The target is the bacterial cobalamin biosynthesis protein CbiX.

Target sequence: MHTEKFLLIVDHGSKRPEAAAFLERLATQVATAKPDWQVRTAHLEICPPDIAEAIDRCVGDGAREIVIQPFFLLPGRHTREDIPAIAEAARVKHANCTIRVGAAIGEDDQMVEILVRRATALLAETS

Starting antibody Fv, numbered sequentially along each chain: VH: EVQLVESGGGLVQPGGSLRLSCAASGYTFTDDIINWVRQAPGKGLEWVGDILFSYDSANYNQNFKDRFTISRDKSKNTAYLQMNSLRAEDTAVYYCARVNVQGKGGQPFAYWGQGTLVTVSS VL: DIQMTQSPSSLSASVGDRVTITCRASESSSGLLLLVVNWFQQKPGKAPKLLIYSTSYLASGVPSRFSGSGSGTDFTLTISSLQPEDFATYYCHQQGLFPSAFGQGTKVEIK

In silico complex, binder last:
Amino acid sequence: MHTEKFLLIVDHGSKRPEAAAFLERLATQVATAKPDWQVRTAHLEICPPDIAEAIDRCVGDGAREIVIQPFFLLPGRHTREDIPAIAEAARVKHANCTIRVGAAIGEDDQMVEILVRRATALLAETS
Amino acid sequence: EVQLVESGGGLVQPGGSLRLSCAASGYTFTDDIINWVRQAPGKGLEWVGDILFSYDSANYNQNFKDRFTISRDKSKNTAYLQMNSLRAEDTAVYYCARVNVQGKGGQPFAYWGQGTLVTVSS
Amino acid sequence: DIQMTQSPSSLSASVGDRVTITCRASESSSGLLLLVVNWFQQKPGKAPKLLIYSTSYLASGVPSRFSGSGSGTDFTLTISSLQPEDFATYYCHQQGLFPSAFGQGTKVEIK
Repeated sequence: MHTEKFLLIVDHGSKRPEAAAFLERLATQVATAKPDWQVRTAHLEICPPDIAEAIDRCVGDGAREIVIQPFFLLPGRHTREDIPAIAEAARVKHANCTIRVGAAIGEDDQMVEILVRRATALLAETS
Repeated sequence: EVQLVESGGGLVQPGGSLRLSCAASGYTFTDDIINWVRQAPGKGLEWVGDILFSYDSANYNQNFKDRFTISRDKSKNTAYLQMNSLRAEDTAVYYCARVNVQGKGGQPFAYWGQGTLVTVSS
Repeated sequence: DIQMTQSPSSLSASVGDRVTITCRASESSSGLLLLVVNWFQQKPGKAPKLLIYSTSYLASGVPSRFSGSGSGTDFTLTISSLQPEDFATYYCHQQGLFPSAFGQGTKVEIK
């Protein structure tokens, strides 16, 4: 018996289609790495779907557990207050669904390794 | 039945141009990344680039970014590979292949066309 | 960009043999513990056929004698009991956010 795991990747939202395209490509790559996951995208503002709508769709598709991962570099009001508040409202609406909210993506030790790797590559070009 | 069909290959002189097409039948591209992959005679597979169909957003193998352009036309349900300034080493069979987005548990690269041959010869 | 190196470049084997092909990613995309590797079979004059996706998942319609494994930078395709229809060239493929890369291929020939 398999429980479908739902990951909802959330950004701020943008009028620029390049931003939405990037988030979709990122979600696709995560789903490729985890084929037993359902990976969806949503936006806090500006473009559809918003987070509440995306959660409703996940539940309609059978989700009983949703992990919301903010795709924000820095912690702030959105990641500490706004997204958690939307998740709490969704918990009330969807009593049989567990909803968890992660920290901002920049709050991860791998950010140090990314910066070192990228800077090292550029430094090698100039030497 | 989902089928991808490449077309537009042929013989071209060095410095010339060709546009390849990748069309789907039995299926409409929506949440798809369409990949172009080539194979020179007797050689292995080489990724050329791809396009996220819904957003007209393309990525390229850096070896080709200045000469090749990937685009699409929603009304024709078709992706394109525009190849310019062709060289003898561009001689290859060119395939398109599909990756479905949005994490619906689909199998990446499960659908390939049969390929279209491009021959660059003086 | 990640480069994929397959080993061996070719091999000869008999029907019934266990065959192992390896694929190694170059200097990692630093910190990538979840490199995604697909495996393809290709016969002369045909398009590649997906065998294994996401490192270890068997593609639809592919016999269970094929299996994939790996982590980090090292990945393996195994054919547990080689069949006559398995003589082909096999490619690994690292599927990345930007860009993707194929290994150079491994030709499996009948002994």

Every structure and outcome here comes from computation, with no assay behind it.

## Mutant 1

VH Ile51→Leu + VH Tyr55→Gly + VH Gly103→Ser + VL Tyr57→Leu gives a severely impaired binder, by prediction. No reliable pose emerges. In the starting design, VH Tyr55 lies against the target's helical Ala20, Ala21 and Glu24, and VL Tyr57 against its loop residue Pro35. Losing both rings may be the problem.

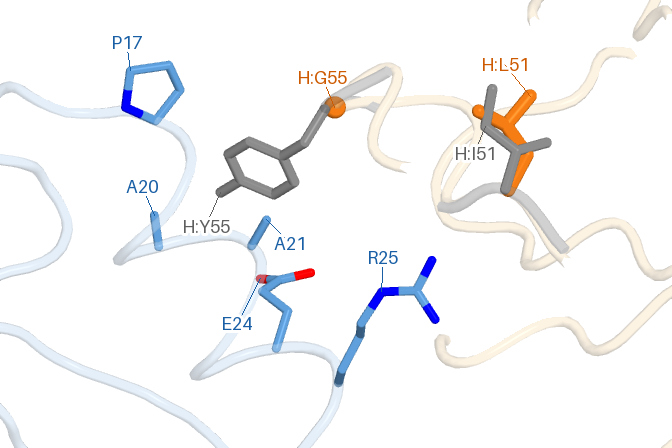
VH Tyr55→Gly and Ile51→Leu on the earlier pose near target Ala21, Glu24 and Arg25, with old side chains gray, new ones orange and target residues blue. Only one of the repeated predictions is pictured each time, with dashes for its possible hydrogen bonds; the text counts only contacts that most of the models share.

## Mutant 2

VH Tyr55→Ile + VH Ser57→Gly + VH Val99→His pushes predicted binding downward. In CDR-H2, Ile55 reaches target Pro17 but gives up Glu24, while Gly57 keeps the backbone hydrogen bond to target Arg25. His99 only grazes the surface. VH Leu52 also slips off Arg25 and VL Gln95 off target Thr32, so the cost seems distributed.

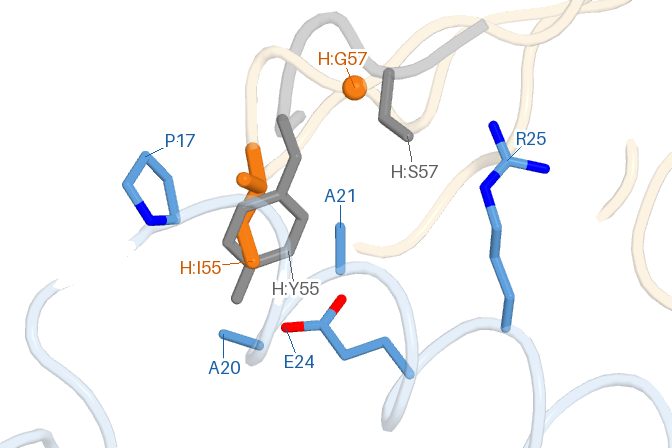
VH Tyr55→Ile and Ser57→Gly beside target Pro17, Glu24 and Arg25.

## Mutant 3

With VL Gly31→Leu + VL Val36→Tyr + VL Leu97→Thr, the modelled interaction loses strength against the incumbent. Tyr36 covers target Thr32 and Ala33 as valine does, and Leu31 merely brushes target Arg117. The likelier cause is in CDR-L3: Leu97 nestles against target Phe22, Arg25, Leu26 and Gln29, and the shorter, polar threonine abandons nearly all of that.

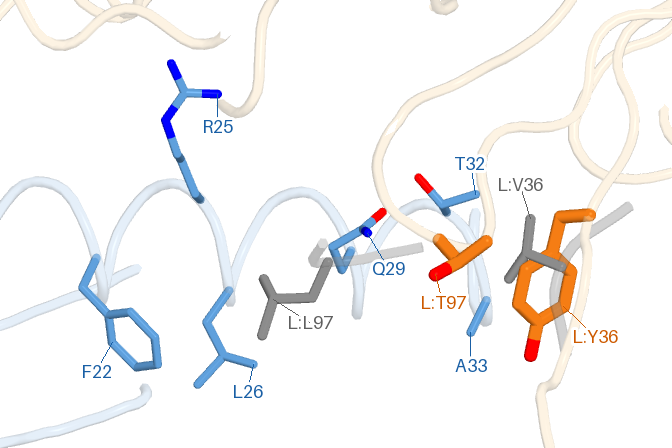
VL Val36→Tyr and Leu97→Thr with target Phe22, Leu26, Gln29 and Thr32.

## Mutant 4

VH Tyr55→Phe + VH Gln102→Met + VL Ser54→Leu + VL Leu97→Ile is expected to lower affinity sharply. There is no trustworthy pose to inspect. In the incumbent, VH Gln102 hydrogen-bonds to target Glu24 and VL Ser54 to the backbone of target Thr32, and neither hydrophobic replacement can supply such a side-chain bond.

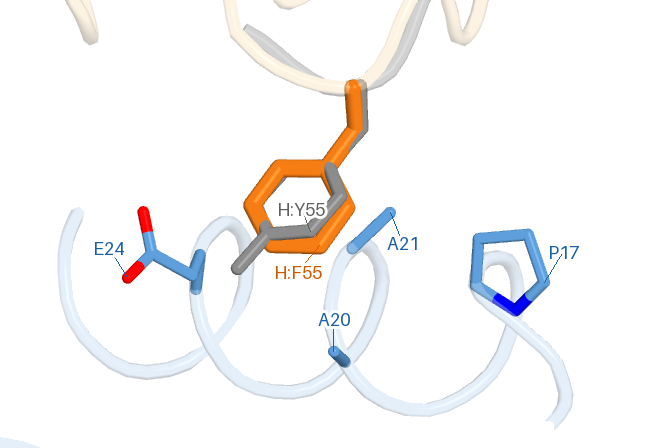
VH Tyr55→Phe on the earlier pose, near target Ala20, Ala21 and Glu24.

## Mutant 5

In silico, affinity declines steeply with VH Ile34→Met + VH Ser57→Tyr + VH Lys104→Gly + VH Pro108→Gly. Tyr57 actually adds packing on target Glu18 and Ala21, and Met34 stays off the interface, but VL Gln95 loses target Thr32. The contacts hardly explain so large a drop; two new glycines may loosen CDR-H3.

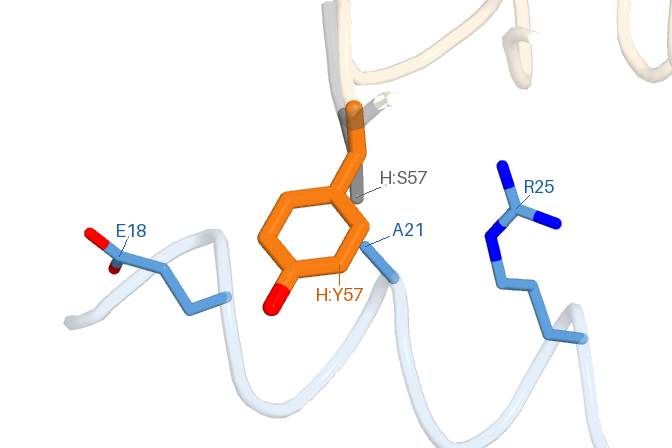
VH Ser57→Tyr with target Glu18, Ala21 and Arg25.

## Mutant 6

For VH Leu52→Asn + VH Tyr55→Leu + VL Tyr53→Gln, the computed verdict is a much poorer binder. Its placement is uncertain. The swaps alter three packing residues at once: VH Leu52 on target Ala21 and Arg25, VH Tyr55 on the same helix, and VL framework Tyr53 on target Pro35.

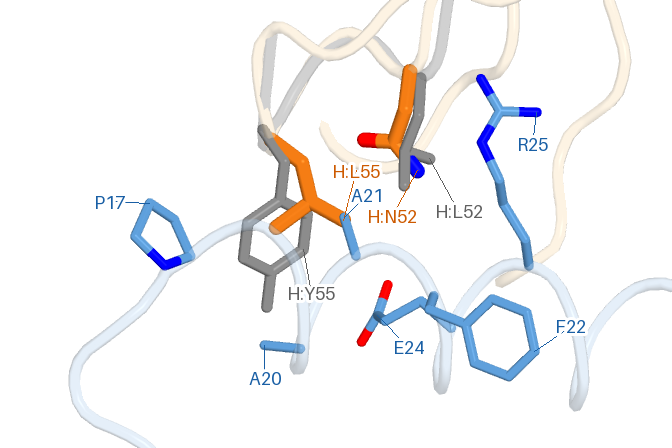
VH Tyr55→Leu and Leu52→Asn on the earlier pose, near target Ala21, Glu24 and Arg25.

## Mutant 7

VH Val101→Leu + VL Leu97→Tyr sends predicted binding down. The longer Leu101 moves from target Thr28 to Ala31 and Thr32. Tyr97 finds no stable contact, suggesting that the ring does not fit leucine's niche, and nearby VL Gln95 loses its hydrogen bonds to target Gln29 and Thr32.

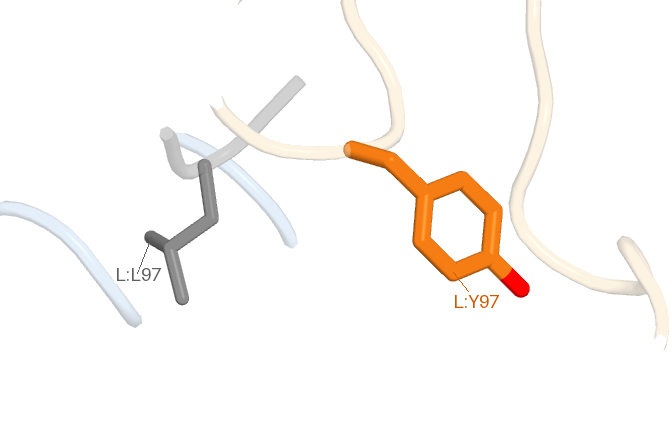
VL Leu97→Tyr, with the old binder laid onto the new pose and no target residue near enough to draw.

## Mutant 8

VH Tyr55→Phe + VH Gly105→Leu + VL Tyr53→Phe + VL Phe98→Tyr weakens the modelled interaction. Phe55 preserves tyrosine's packing, and Leu105 makes no lasting contact. The visible losses are in VL: Phe53 loosens from target Pro35, Tyr98 leaves target Phe22, and Leu97 lets go of Phe22 and Arg25. Even adding or removing hydroxyls may unsettle this side.

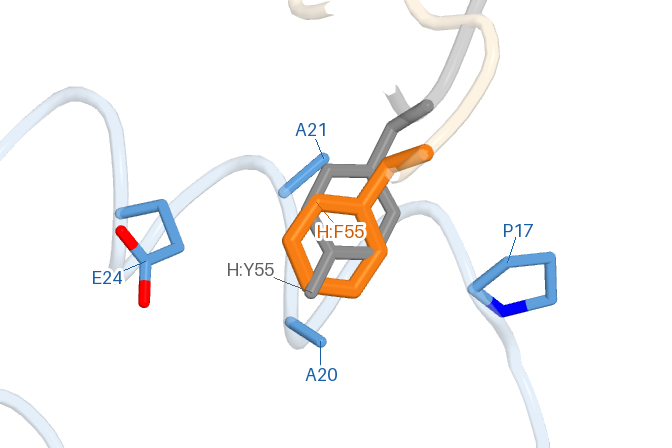
VH Tyr55→Phe beside target Ala20, Ala21 and Glu24.

## Mutant 9

VH Val101→Thr + VL Gly96→Leu is expected to raise affinity. Threonine is about valine's size but carries a hydroxyl, and it trades packing on target Thr28 for a hydrogen bond to Glu24. Where glycine offers almost nothing, Leu96 covers target Gln29, Thr32 and Ala33 and bonds to Gln29 through the backbone. VH Gln102 also engages target Arg40. Either swap could carry the gain, and both stay in the new incumbent.

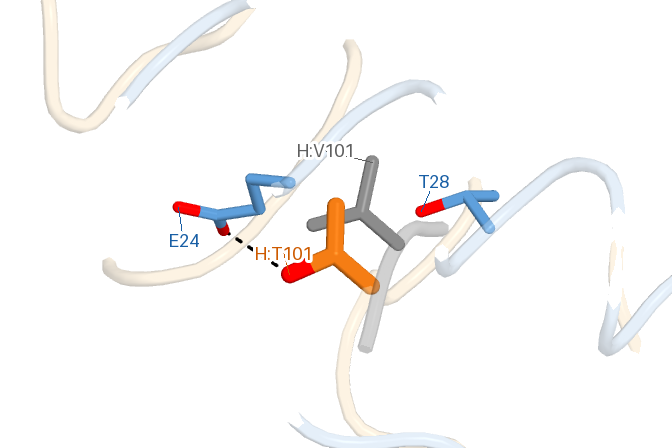
VH Val101→Thr with target Glu24 and Thr28.

## Mutant 10

Computed affinity falls far below the incumbent's with VH Gly103→Ala + VL Ser30→Thr + VL Ser54→Asn + VL Tyr57→Glu. The complex has no dependable pose. VL Ser30 normally rests on target Arg117, while VL Ser54 and Tyr57 both sit against target Pro35. A carboxylate is probably a poor substitute for an aromatic ring against proline.

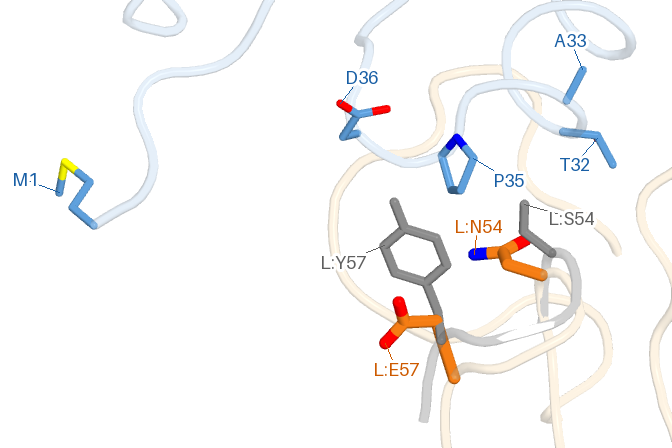
VL Ser54→Asn and Tyr57→Glu near target Thr32, Pro35 and Asp36.

## Mutant 11

VH Asp50→Pro + VH Ser57→Asn + VL Ser30→Asp + VL Tyr57→Ser yields a greatly impaired binder, by prediction. Again the pose is unresolved. Proline cannot make VH Asp50's salt bridge with target Arg25, and serine strips the ring from target Pro35. Either loss could matter.

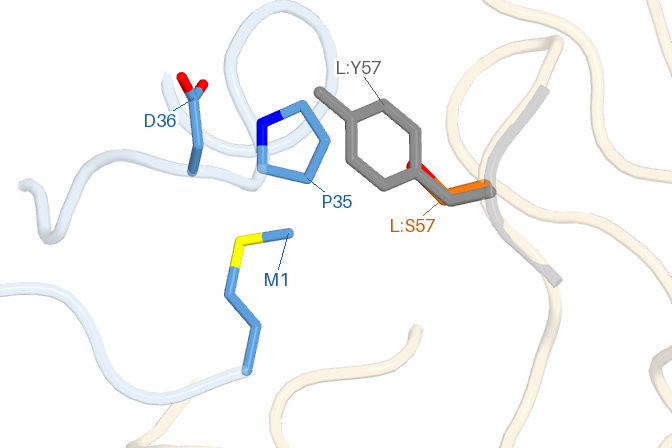
VL Tyr57→Ser on the earlier pose, near target Met1, Pro35 and Asp36.

## Mutant 12

VH Ser57→Val + VH Val99→Ile + VL Gln95→Phe leaves predicted binding about where it is. Val57 adds packing on target Pro17 and Ala21, Ile99 reaches target Thr28, and Phe95 skims Thr28 and Thr32. VL Tyr53 loses target Pro35, perhaps offsetting those additions. The incumbent stands.

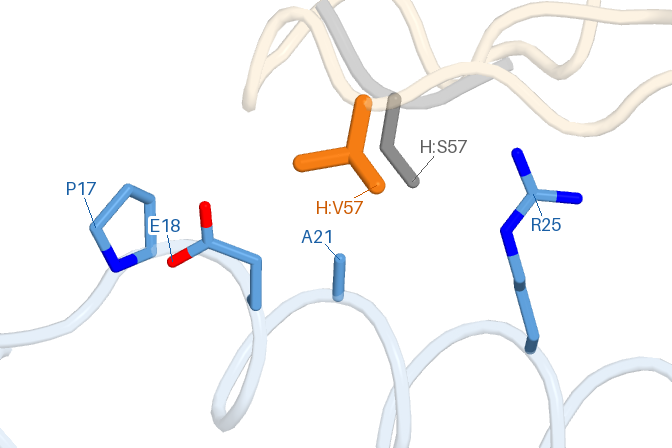
VH Ser57→Val with target Pro17, Ala21 and Arg25.

## Mutant 13

With VH Ser57→Val + VL Leu33→Ser + VL Gln95→Phe + VL Leu96→Met, the modelled interaction gains strength. Val57 packs against target Pro17, Glu18 and Ala21, and VH Gln102 regains its bond to target Glu24. Met96 keeps the Gln29 backbone bond and Ala33 contact on the target, though it packs less widely than leucine. Phe95 contributes little contact and Ser33 none.

Since Val57 and Phe95 also appear in the neutral mutant 12, the difference may lie in Met96, Ser33 or keeping VH Val99. All four swaps carry forward.

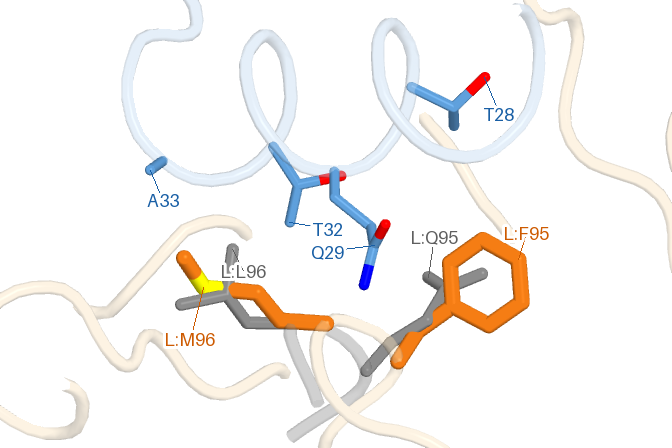
VL Leu96→Met and Gln95→Phe with target Thr28, Gln29, Thr32 and Ala33.

## Mutant 14

VH Ile33→Glu + VH Val99→Ile + VL Ser29→Asp + VL Met96→Gly is expected to lower affinity. Glu33 forfeits isoleucine's packing on target Thr28 without forming a salt bridge to Arg25, and Asp29 fails to engage target Arg117. Ile99 changes little. Gly96 loses the hold on target Gln29 and Ala33, consistent with a side chain being useful there.

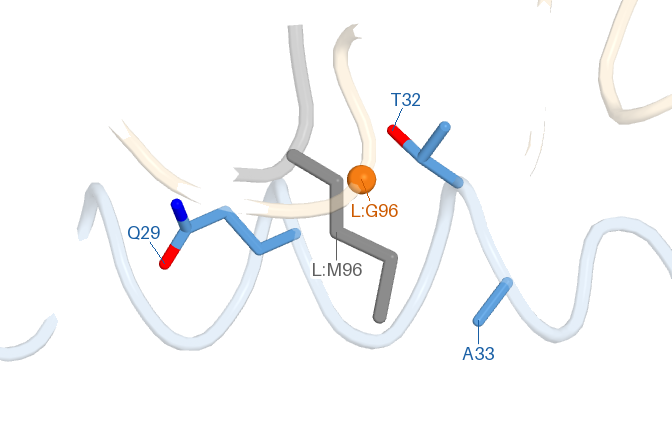
VL Met96→Gly near target Gln29, Thr32 and Ala33.

## Mutant 15

In silico, affinity drops heavily with VH Asp50→Glu + VH Tyr55→Asn + VL Tyr53→Met. The binder docks differently. Glu50 still pairs with target Arg25, but Asn55 leaves the helix for target Pro48, and Met53 moves from target Pro35 to Thr32. The salt bridge alone apparently cannot fix the orientation.

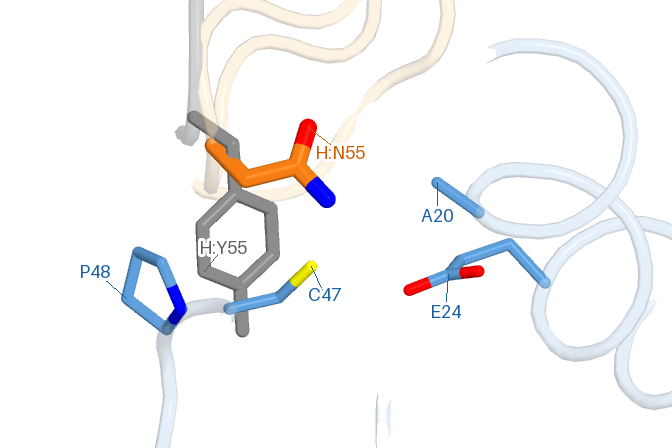
VH Tyr55→Asn, with the old binder laid onto the new pose, near target Ala20, Glu24 and Pro48.

## Mutant 16

For VH Leu52→Gln + VH Ser54→Arg + VL Ala59→Gln, the computed verdict is an improved binder. Gln52 retains leucine's packing on target Ala21 and Arg25 while hydrogen-bonding to Glu24, Arg25 and the Ala21 backbone. Its amide both donates and accepts, which suits neighbouring opposite charges.

Arg54 only grazes target Glu24 and Gln59 stays clear, so Gln52 is the likeliest contributor. It seems to outweigh the bonds lost by VH Val57 and Gln102. All three swaps join the incumbent.

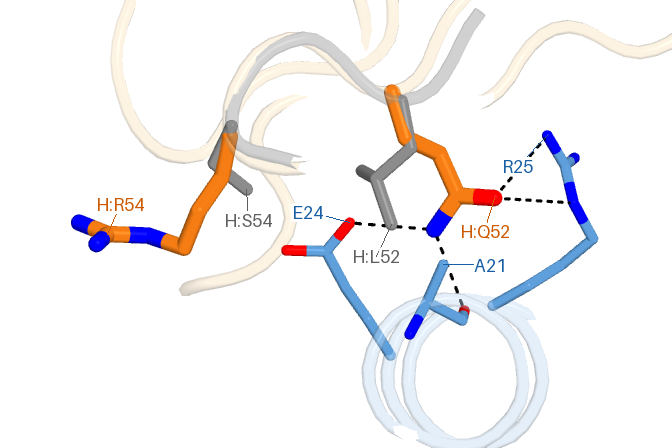
VH Leu52→Gln and Ser54→Arg with target Ala21, Glu24 and Arg25.

## Mutant 17

VH Gln52→Leu + VH Thr101→Val + VL Phe95→Gln pushes predicted binding downward. These swaps restore starting residues. Gln95 packs on target Thr32 just as phenylalanine now does, but Leu52 and Val101 surrender their hydrogen bonds, and VH Gln102 loses its bonds to target Arg40. That supports a polar environment around target Glu24, without separating the two VH swaps.

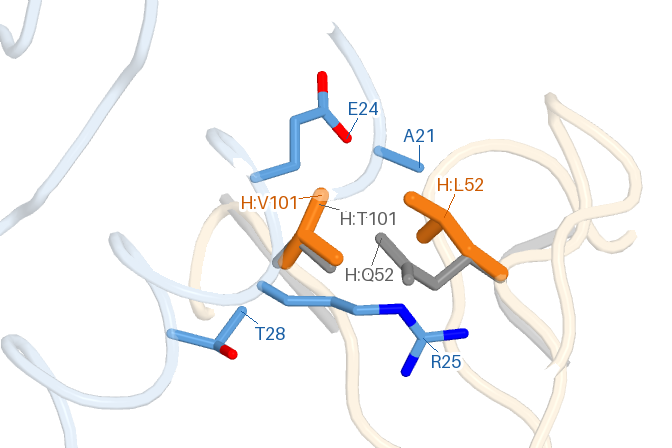
VH Gln52→Leu and Thr101→Val with target Ala21, Glu24, Arg25 and Thr28.

## What the target wants

The best design is mutant 16, predicted to bind far better than the start, with a confidently modelled interface.

Final sequence: VH: EVQLVESGGGLVQPGGSLRLSCAASGYTFTDDIINWVRQAPGKGLEWVGDIQFRYDVANYNQNFKDRFTISRDKSKNTAYLQMNSLRAEDTAVYYCARVNTQGKGGQPFAYWGQGTLVTVSS VL: DIQMTQSPSSLSASVGDRVTITCRASESSSGLSLLVVNWFQQKPGKAPKLLIYSTSYLQSGVPSRFSGSGSGTDFTLTISSLQPEDFATYYCHQFMLFPSAFGQGTKVEIK

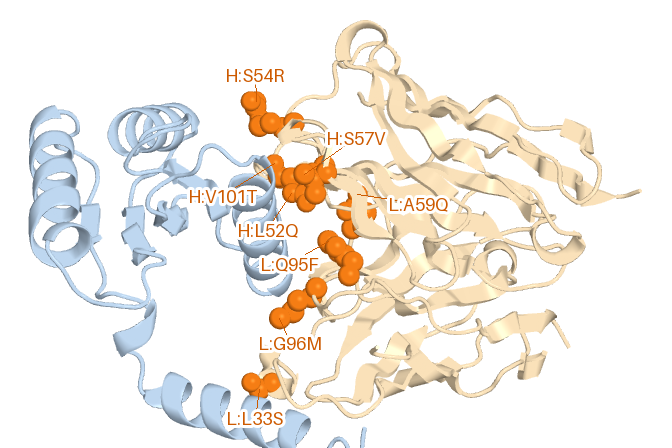
The final complex, with the target pale blue, the binder pale orange and side chains that differ from the start as orange spheres.

The predictions favor polar partners for target Glu24 and Arg25: an aspartate at VH 50 for the salt bridge, a glutamine at VH 52 bridging both charges, and a threonine at VH 101 bonding to Glu24. Alongside them, VH Tyr55 and Val57 cover the helix around target Ala21. In CDR-H3, Gln102 bonds to target Arg40 and Lys104 pairs with target Asp61.

On the VL side, they favor hydrophobic cover for target Thr32 and Ala33, from Val36, Phe95 and Met96. Target Pro35 is best met by VL Tyr53 and Tyr57, with the small Ser54 bonding to the target's Thr32 backbone.

They argue against replacing those three tyrosines, enlarging VL Ser54, changing VL Leu97, or putting extra glycines into CDR-H3. Every mutant carries several swaps, so these preferences rest on combinations, and no single residue's contribution is isolated.